# Editing a helical minibinder against chorismate mutase

The target, a bacterial chorismate mutase: MNSIKHIQNALDELDAEVQTILANWDIPLNEKDNLMLPILQQKKVLTQTLEDLTYLKNNPPKPNQPCGISKYRND

The starting binder, 83 residues long: SLKKLKEAILLILLKFIKGELSFYEAIDAIKEIFGDYVEDAEEIIEEFLGDDEEEDEGKNFRKRLKKLMKIIDALIKKIKKKN

Here is the predicted structure of the unmutated complex.
């Protein structure tokens, strides 16, 4: 829950960094590519993490209720 | 003006990076924006496209982003030469 907000904020910050690089027309094309590469890799990882956490939020694990032994098992 | 052009280009690139535009949607948007500023923009763009079209989008995102930036750089240089 709070993790989703933090990841969304991080993605917004990464997008702002990319926007700053793209908006600087004095940076040569090959340097822009090199500057953006690690940012784009981080965006890919965080986007996947956000999707996974959103799925878990919308599909929380169900409590198991097996007969007589539910306290020592998590399924 | 050139400032408005640069702002429009930035928006297109950001949408492509976020996955909101496909490569060819980004190309079409660039053609529309530069059509008012560069008389042969479409010809220049098609020269870049004719070389590399068969690549997988998922594995070639960086290559396609680089191609978009090359196209934009060539078009901006054309505008600067006129001024």
């Amino acid at each position: 829950m709070n993790s989703i907000k933090h990841i969304q904020n991080a993605l917004d910050e990464l997008d702002a960094e990319v926007q700053t690089i793209l908006a600087n027309w004095d940076i040569p094309l090959n340097e822009k590519d090199n500057l953006m590469l690690p940012i784009l890799q981080q965006k890919k990882v965080l986007t996947q993490t956000l999707e996974d956490l959103t799925y878990l939020k919308n599909n929380p694990p169900k409590p198991n209720q097996p007969c007589g032994i539910s306290k020592y098992r998590n399924d | 003006s050139l400032k408005k052009l640069k702002e429009a280009i930035l928006l297109i690139l950001l949408k492509f990076i976020k996955g909101e535009l496909s490569f060819y949607e980004a190309i079409d948007a660039i053609k529309e924006i530069f059509g008012d500023y560069v008389e042969d923009a479409e010809e220049i763009i098609e020269e870049f496209l004719g070389d590399d079209e068969e690549e997988d989008e998922g594995k070639n995102f960086r290559k396609r982003l680089k191609k978009l930036m090359k196209i934009i750089d060539a078009l901006i240089k054309k505008i600067k030469k006129k001024n």

The site is mostly helical. Binder helix 1 meets the target's Asp15, Gln19, Leu22, Ala23 and Lys43, while helix 5 lies against the target's Leu29, Lys32, Asp33, Met36 and Leu37. Both reach the target's loop residue Trp25.

Every structure and outcome here is computed, not measured. Each candidate is made from, and compared with, the best design so far: the baseline.

## Lys6Leu/Lys18Arg/Arg62Phe

Relative to the baseline, these edits weaken the predicted interaction. Lys6 and Lys18 had touched the target's Trp25 and Asp15, and Arg62 had formed a salt bridge with its Asp33. Phenylalanine cannot replace that charge pair, a plausible cost, but no reliable pose emerges to check. The baseline stays.

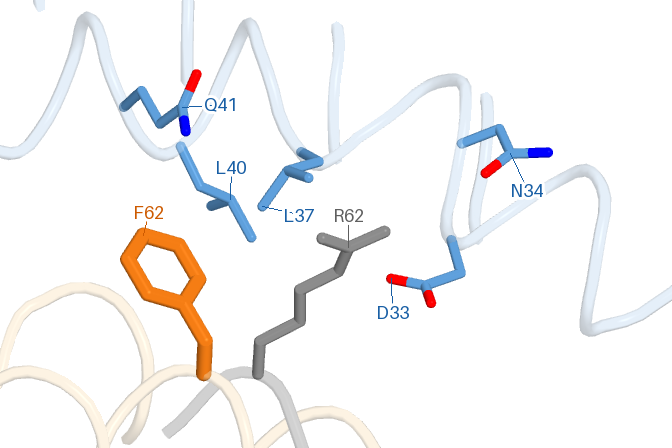
Arg62Phe near target Asp33 and Leu37, with the old side chain gray, the new one orange and target residues blue. Dashes in these pictures mark polar contacts in a single prediction; the description keeps to bonds found in a majority of the models.

## Ile9Met/Lys66Arg

For this pair, predicted binding holds about steady. Arg66 adds a salt bridge to the target's Asp33, and binder Phe61 picks up target Leu40, but Met9 loses isoleucine's contact with target Trp25. Gains and loss may cancel; neither edit is kept.

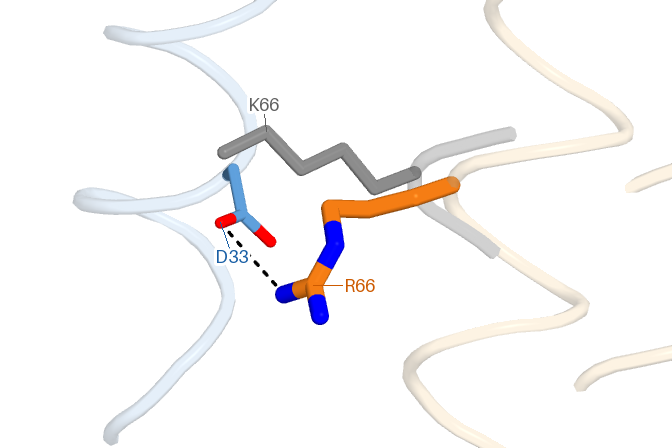
Lys66Arg beside target Asp33.

## Ile17Val/Lys66Met

The computed result here is improved binding. The smaller Val17 still touches the target's Lys43, adding a backbone hydrogen bond to it and contact with target Val18. Met66 stays against target Asp33 and reaches Leu29, a suitable partner for its nonpolar chain. Binder Phe61 and Leu65 also engage target Leu40 and Met36. Closer packing probably helps, and both edits carry forward.

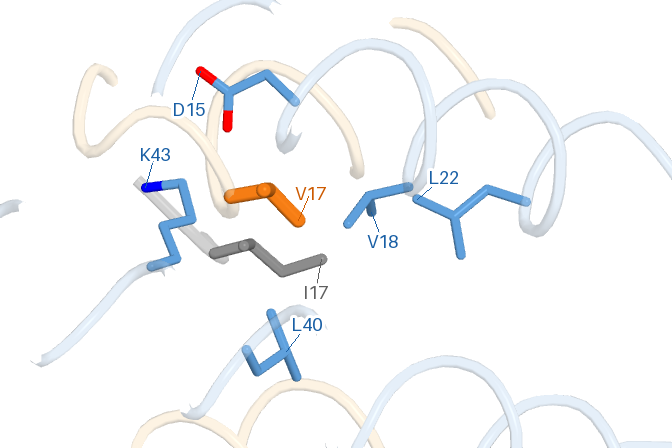
Ile17Val with target Val18 and Lys43.

## Lys6Arg/Leu10Val/Leu14Thr/Asp56Glu

Following these edits, the target is predicted to be bound better. Arg6 keeps the contact with target Trp25, and Val10 trades target Leu22 for Trp25 while retaining Ala23. Thr14 stays on target Gln19, a polar neighbor that may suit threonine better than leucine. Like the aspartate before it, Glu56 makes no lasting contact. All four enter the baseline.

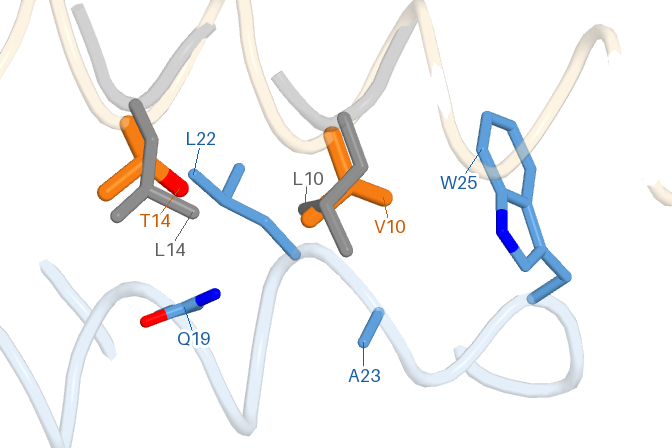
Leu10Val and Leu14Thr facing target Gln19, Leu22, Ala23 and Trp25.

## Lys18Phe/Arg62Ile/Leu65Tyr/Asp73Met

This set makes the modelled interaction far weaker, with no dependable pose, and is dropped. It strips positive charges from beside the target's Asp15 and Asp33, and puts a bulky tyrosine where Leu65 met target Met36. Any of these could hurt; binder Asp73 had no stable contact to lose.

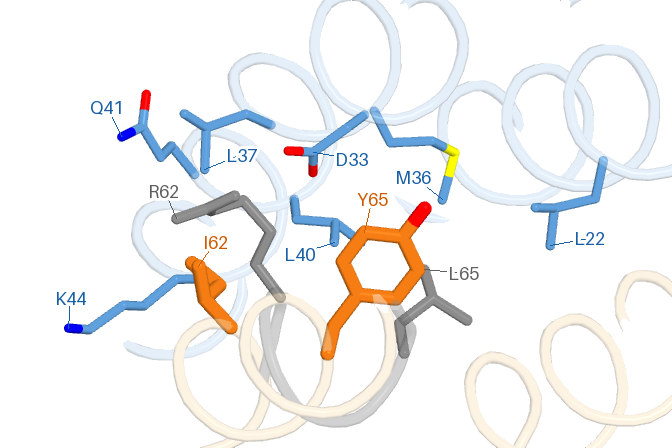
Arg62Ile and Leu65Tyr near target Asp33, Met36, Leu37 and Leu40.

## Val10Glu/Leu13Ile/Phe61Met

Predicted binding is much lower for this candidate, and its placement is uncertain. Glu10 brings a charge to where valine lay against the target's Ala23 and Trp25, which is probably costly. The other edits reshape the side chains touching target Leu22 and Leu40. None is kept.

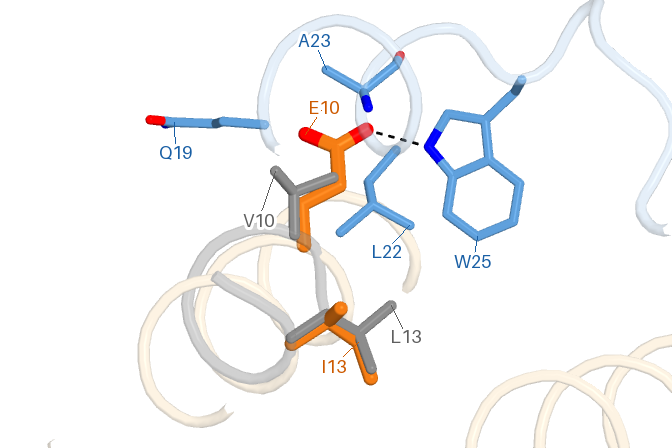
Val10Glu and Leu13Ile near target Leu22, Ala23 and Trp25.

## Ile9Phe/Lys18His/Phe61Leu/Met69Tyr

The prediction is far poorer binding, so the baseline stands. Ile9 had touched target Trp25, and Met69 had fitted among target Leu29, Lys32 and Met36; rigid rings may crowd both places. The side chains facing target Asp15 and Leu40 change too, and without a trustworthy pose the cause stays open.

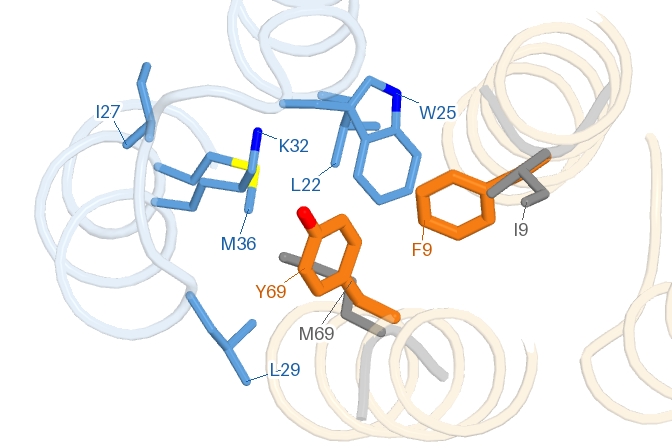
Met69Tyr and Ile9Phe amid target Trp25, Leu29, Lys32 and Met36.

## Leu13Phe/Lys70Tyr/Asp73Gly

After these edits, the target is expected to be bound much worse, and no convincing pose appears. Phe13 may be too large for leucine's place against target Leu22. Lys70 only grazed target Leu29 and Asp73 had no regular partner, but glycine could destabilize helix 5. The set is discarded.

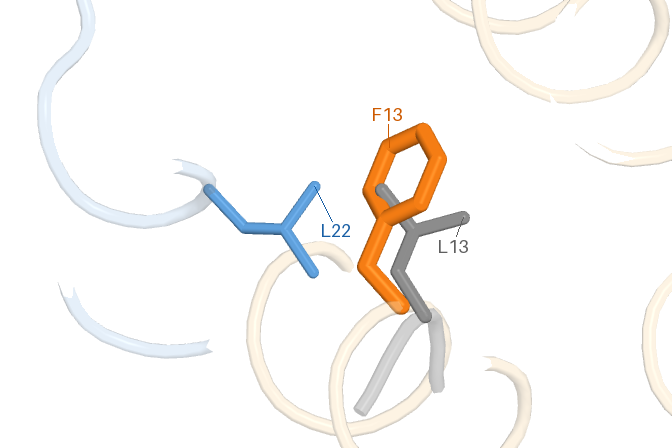
Leu13Phe beside target Leu22, with the variant laid onto the earlier design's pose.

## Arg6Val/Thr14Ser

Against the baseline, this pair greatly weakens the predicted interaction and is left behind. Valine lacks the reach of Arg6, which lay on target Trp25, and serine lacks the methyl group of Thr14, which touched target Gln19. Both could lose packing, though the complex is too uncertain to tell.

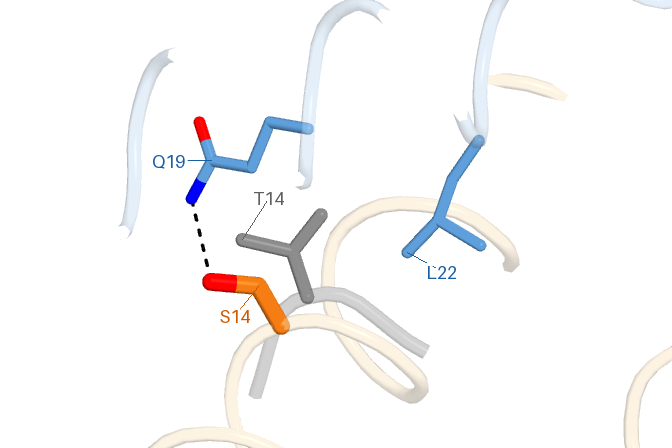
Thr14Ser near target Gln19 and Leu22.

## Leu13Ile/Met69Glu/Lys70Arg

For this trio, computed binding is far lower, with no settled pose. Glu69 puts a carboxylate where methionine touched the target's nonpolar Leu29 and Met36, a likely penalty. Ile13 also alters the shape facing target Leu22, while position 70 was peripheral. The baseline is unchanged.

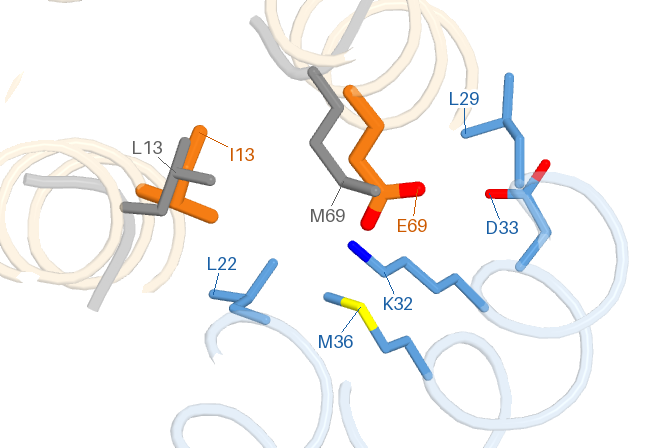
Met69Glu and Leu13Ile near target Leu22, Leu29, Lys32 and Met36.

## Leu13Lys/Phe61Met/Leu65Ile/Met69Phe

The modelled outcome is much poorer binding, and the candidate is set aside. The original residues covered the target's Leu22, Leu40, Met36 and Leu29, so much of the hydrophobic contact changes at once. A charge at 13 and a ring at 69 are suspects, but no firm pose supports either.

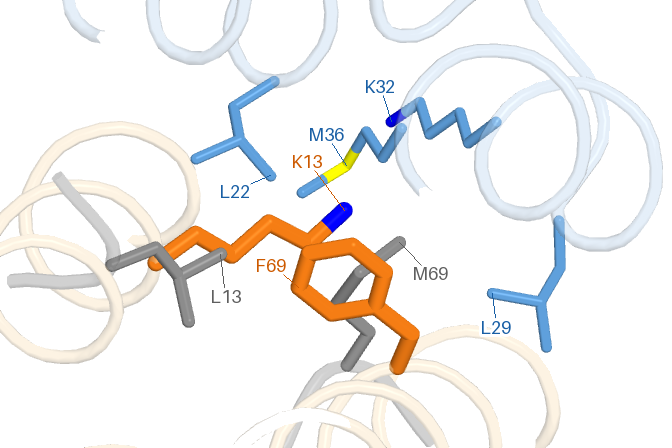
Met69Phe and Leu13Lys with target Leu22, Leu29, Lys32 and Met36.

## Ile9Arg/Lys18Arg/Met66Lys

With these edits, the target is predicted to be bound far worse, in no well-defined pose. Arg9 replaces compact hydrophobic packing on target Trp25, and Lys66 removes the methionine that reached target Leu29; both may cost nonpolar contact. Arg18 preserves the charge near target Asp15. None carries forward.

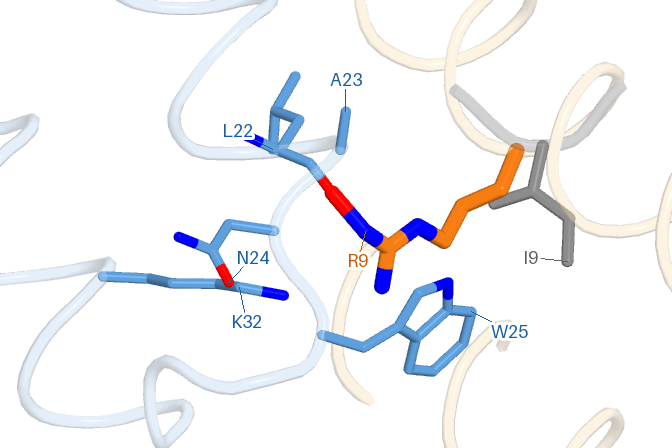
Ile9Arg near target Trp25 and Lys32.

## Leu13Gln/Lys70Arg/Ile72Val/Ile76Met

Relative to the baseline, this set strengthens the predicted interaction. Gln13, polar but uncharged, keeps leucine's contact with target Leu22. Val72 rests on target Trp25, which isoleucine had only brushed, while Met76 lets go of that ring and Arg70 remains marginal. Binder Met69 gains target Leu22 and Asp73 gains target Leu29, suggesting that helix 5 seats better. All four are adopted.

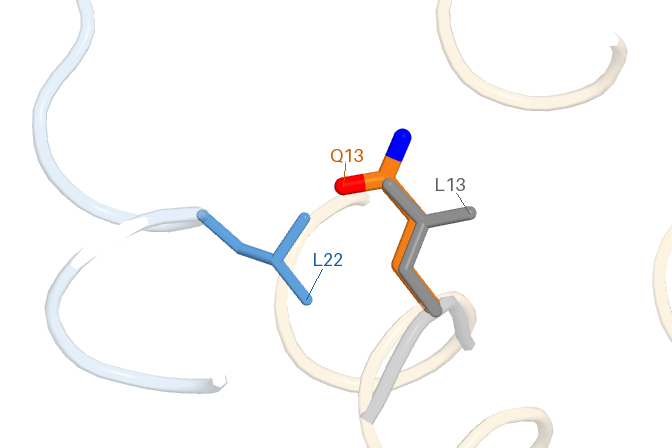
Leu13Gln against target Leu22.

## Arg6Phe/Lys59Tyr/Met69Ser/Asp73Arg

Here, predicted binding is much lower and no pose is credible. Serine is probably too small to fill the place of Met69 among target Leu22, Leu29 and Met36. The residues touching target Trp25 and Leu29 from positions 6 and 73 also change; Lys59 had no steady partner. The baseline remains.

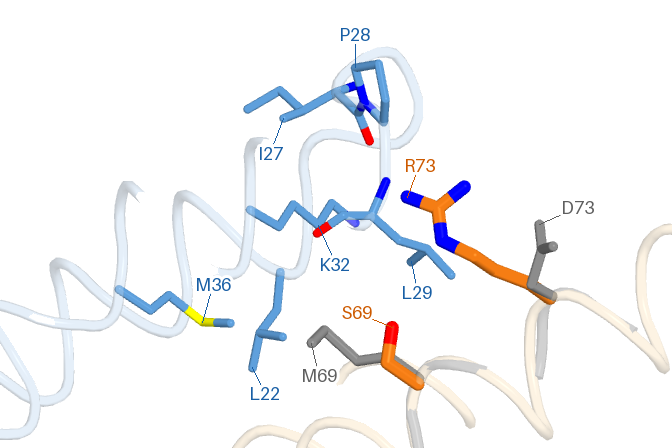
Met69Ser and Asp73Arg near target Leu22, Leu29 and Met36, with the variant laid onto the earlier design's pose.

## Leu65Phe/Val72Leu

The computed verdict is far poorer binding. Phe65 extends beyond the target's Met36 to Leu22 and Leu40, but Leu72 loses target Trp25. Elsewhere, binder Val17 loses its hydrogen bond to target Lys43, and Met66 leaves target Leu29. Extra bulk appears to shift the binder, gaining contacts locally while losing others on both helices. The pair is dropped.

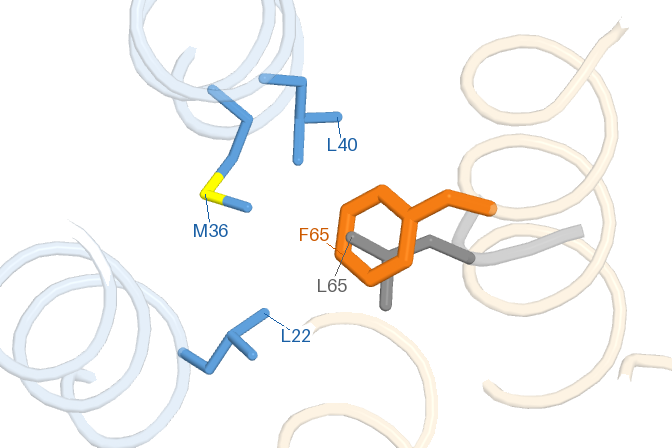
Leu65Phe among target Leu22, Met36 and Leu40.

## Asp51Glu/Met69Leu/Lys81Ala

Following these edits, the target is expected to be bound better. Leu69 keeps target Leu22 and Leu29 and exchanges Met36 for Lys32, while binder Arg62 gains contact with target Leu40. Positions 51 and 81 make no persistent contact before or after. Leucine's fit is a natural explanation, though it is never tested alone. All three are kept.

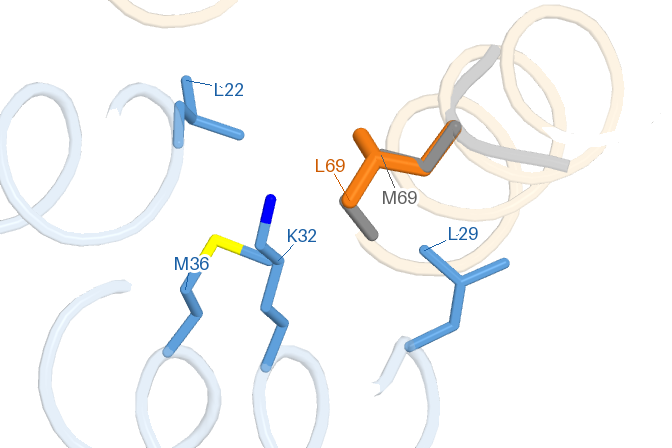
Met69Leu among target Leu22, Leu29, Lys32 and Met36.

## What the target wants

That last candidate is the best overall, with a confidently modelled interface and far better predicted binding than the start.

Its sequence: SLKKLREAIVLIQTKFVKGELSFYEAIDAIKEIFGDYVEDAEEIIEEFLGEDEEEEEGKNFRKRLMKLLRIVDALMKKIKAKN

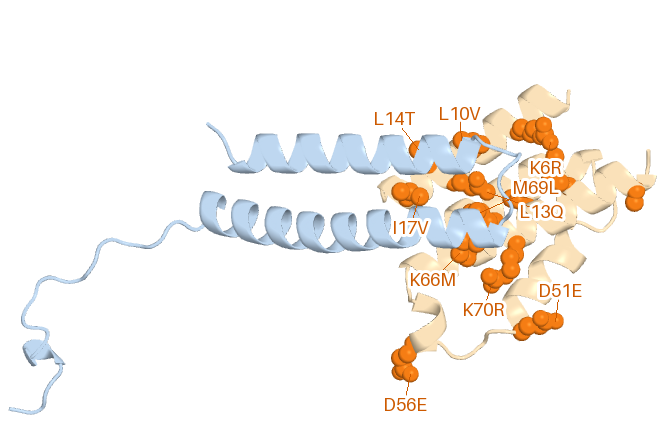
The final complex, target pale blue and binder pale orange, with side chains that differ from the start as orange spheres.

Since edits always come in groups, preferences at single positions are inferences. On helix 1, the predictions favor a long basic residue at 6 and compact hydrophobic ones at 9 and 10, around the target's Trp25. They favor uncharged Gln13 on target Leu22, Thr14 on target Gln19, Val17 by target Val18 and Lys43, and Lys18 near target Asp15.

On helix 5, they favor Arg62 paired with target Asp33, and a nonpolar face of Phe61, Leu65, Met66 and Leu69 covering the target's Leu40, Met36, Leu29 and Leu22. A small Val72 against target Trp25 and Asp73 against target Leu29 complete the interface.

They argue against new aromatic rings at 13, 65 or 69, charges at 9, 10, 13 or 69, a very small side chain at 69, and losing the arginine at 62. Above all, they favor modestly sized side chains that let both helices lie close to the target.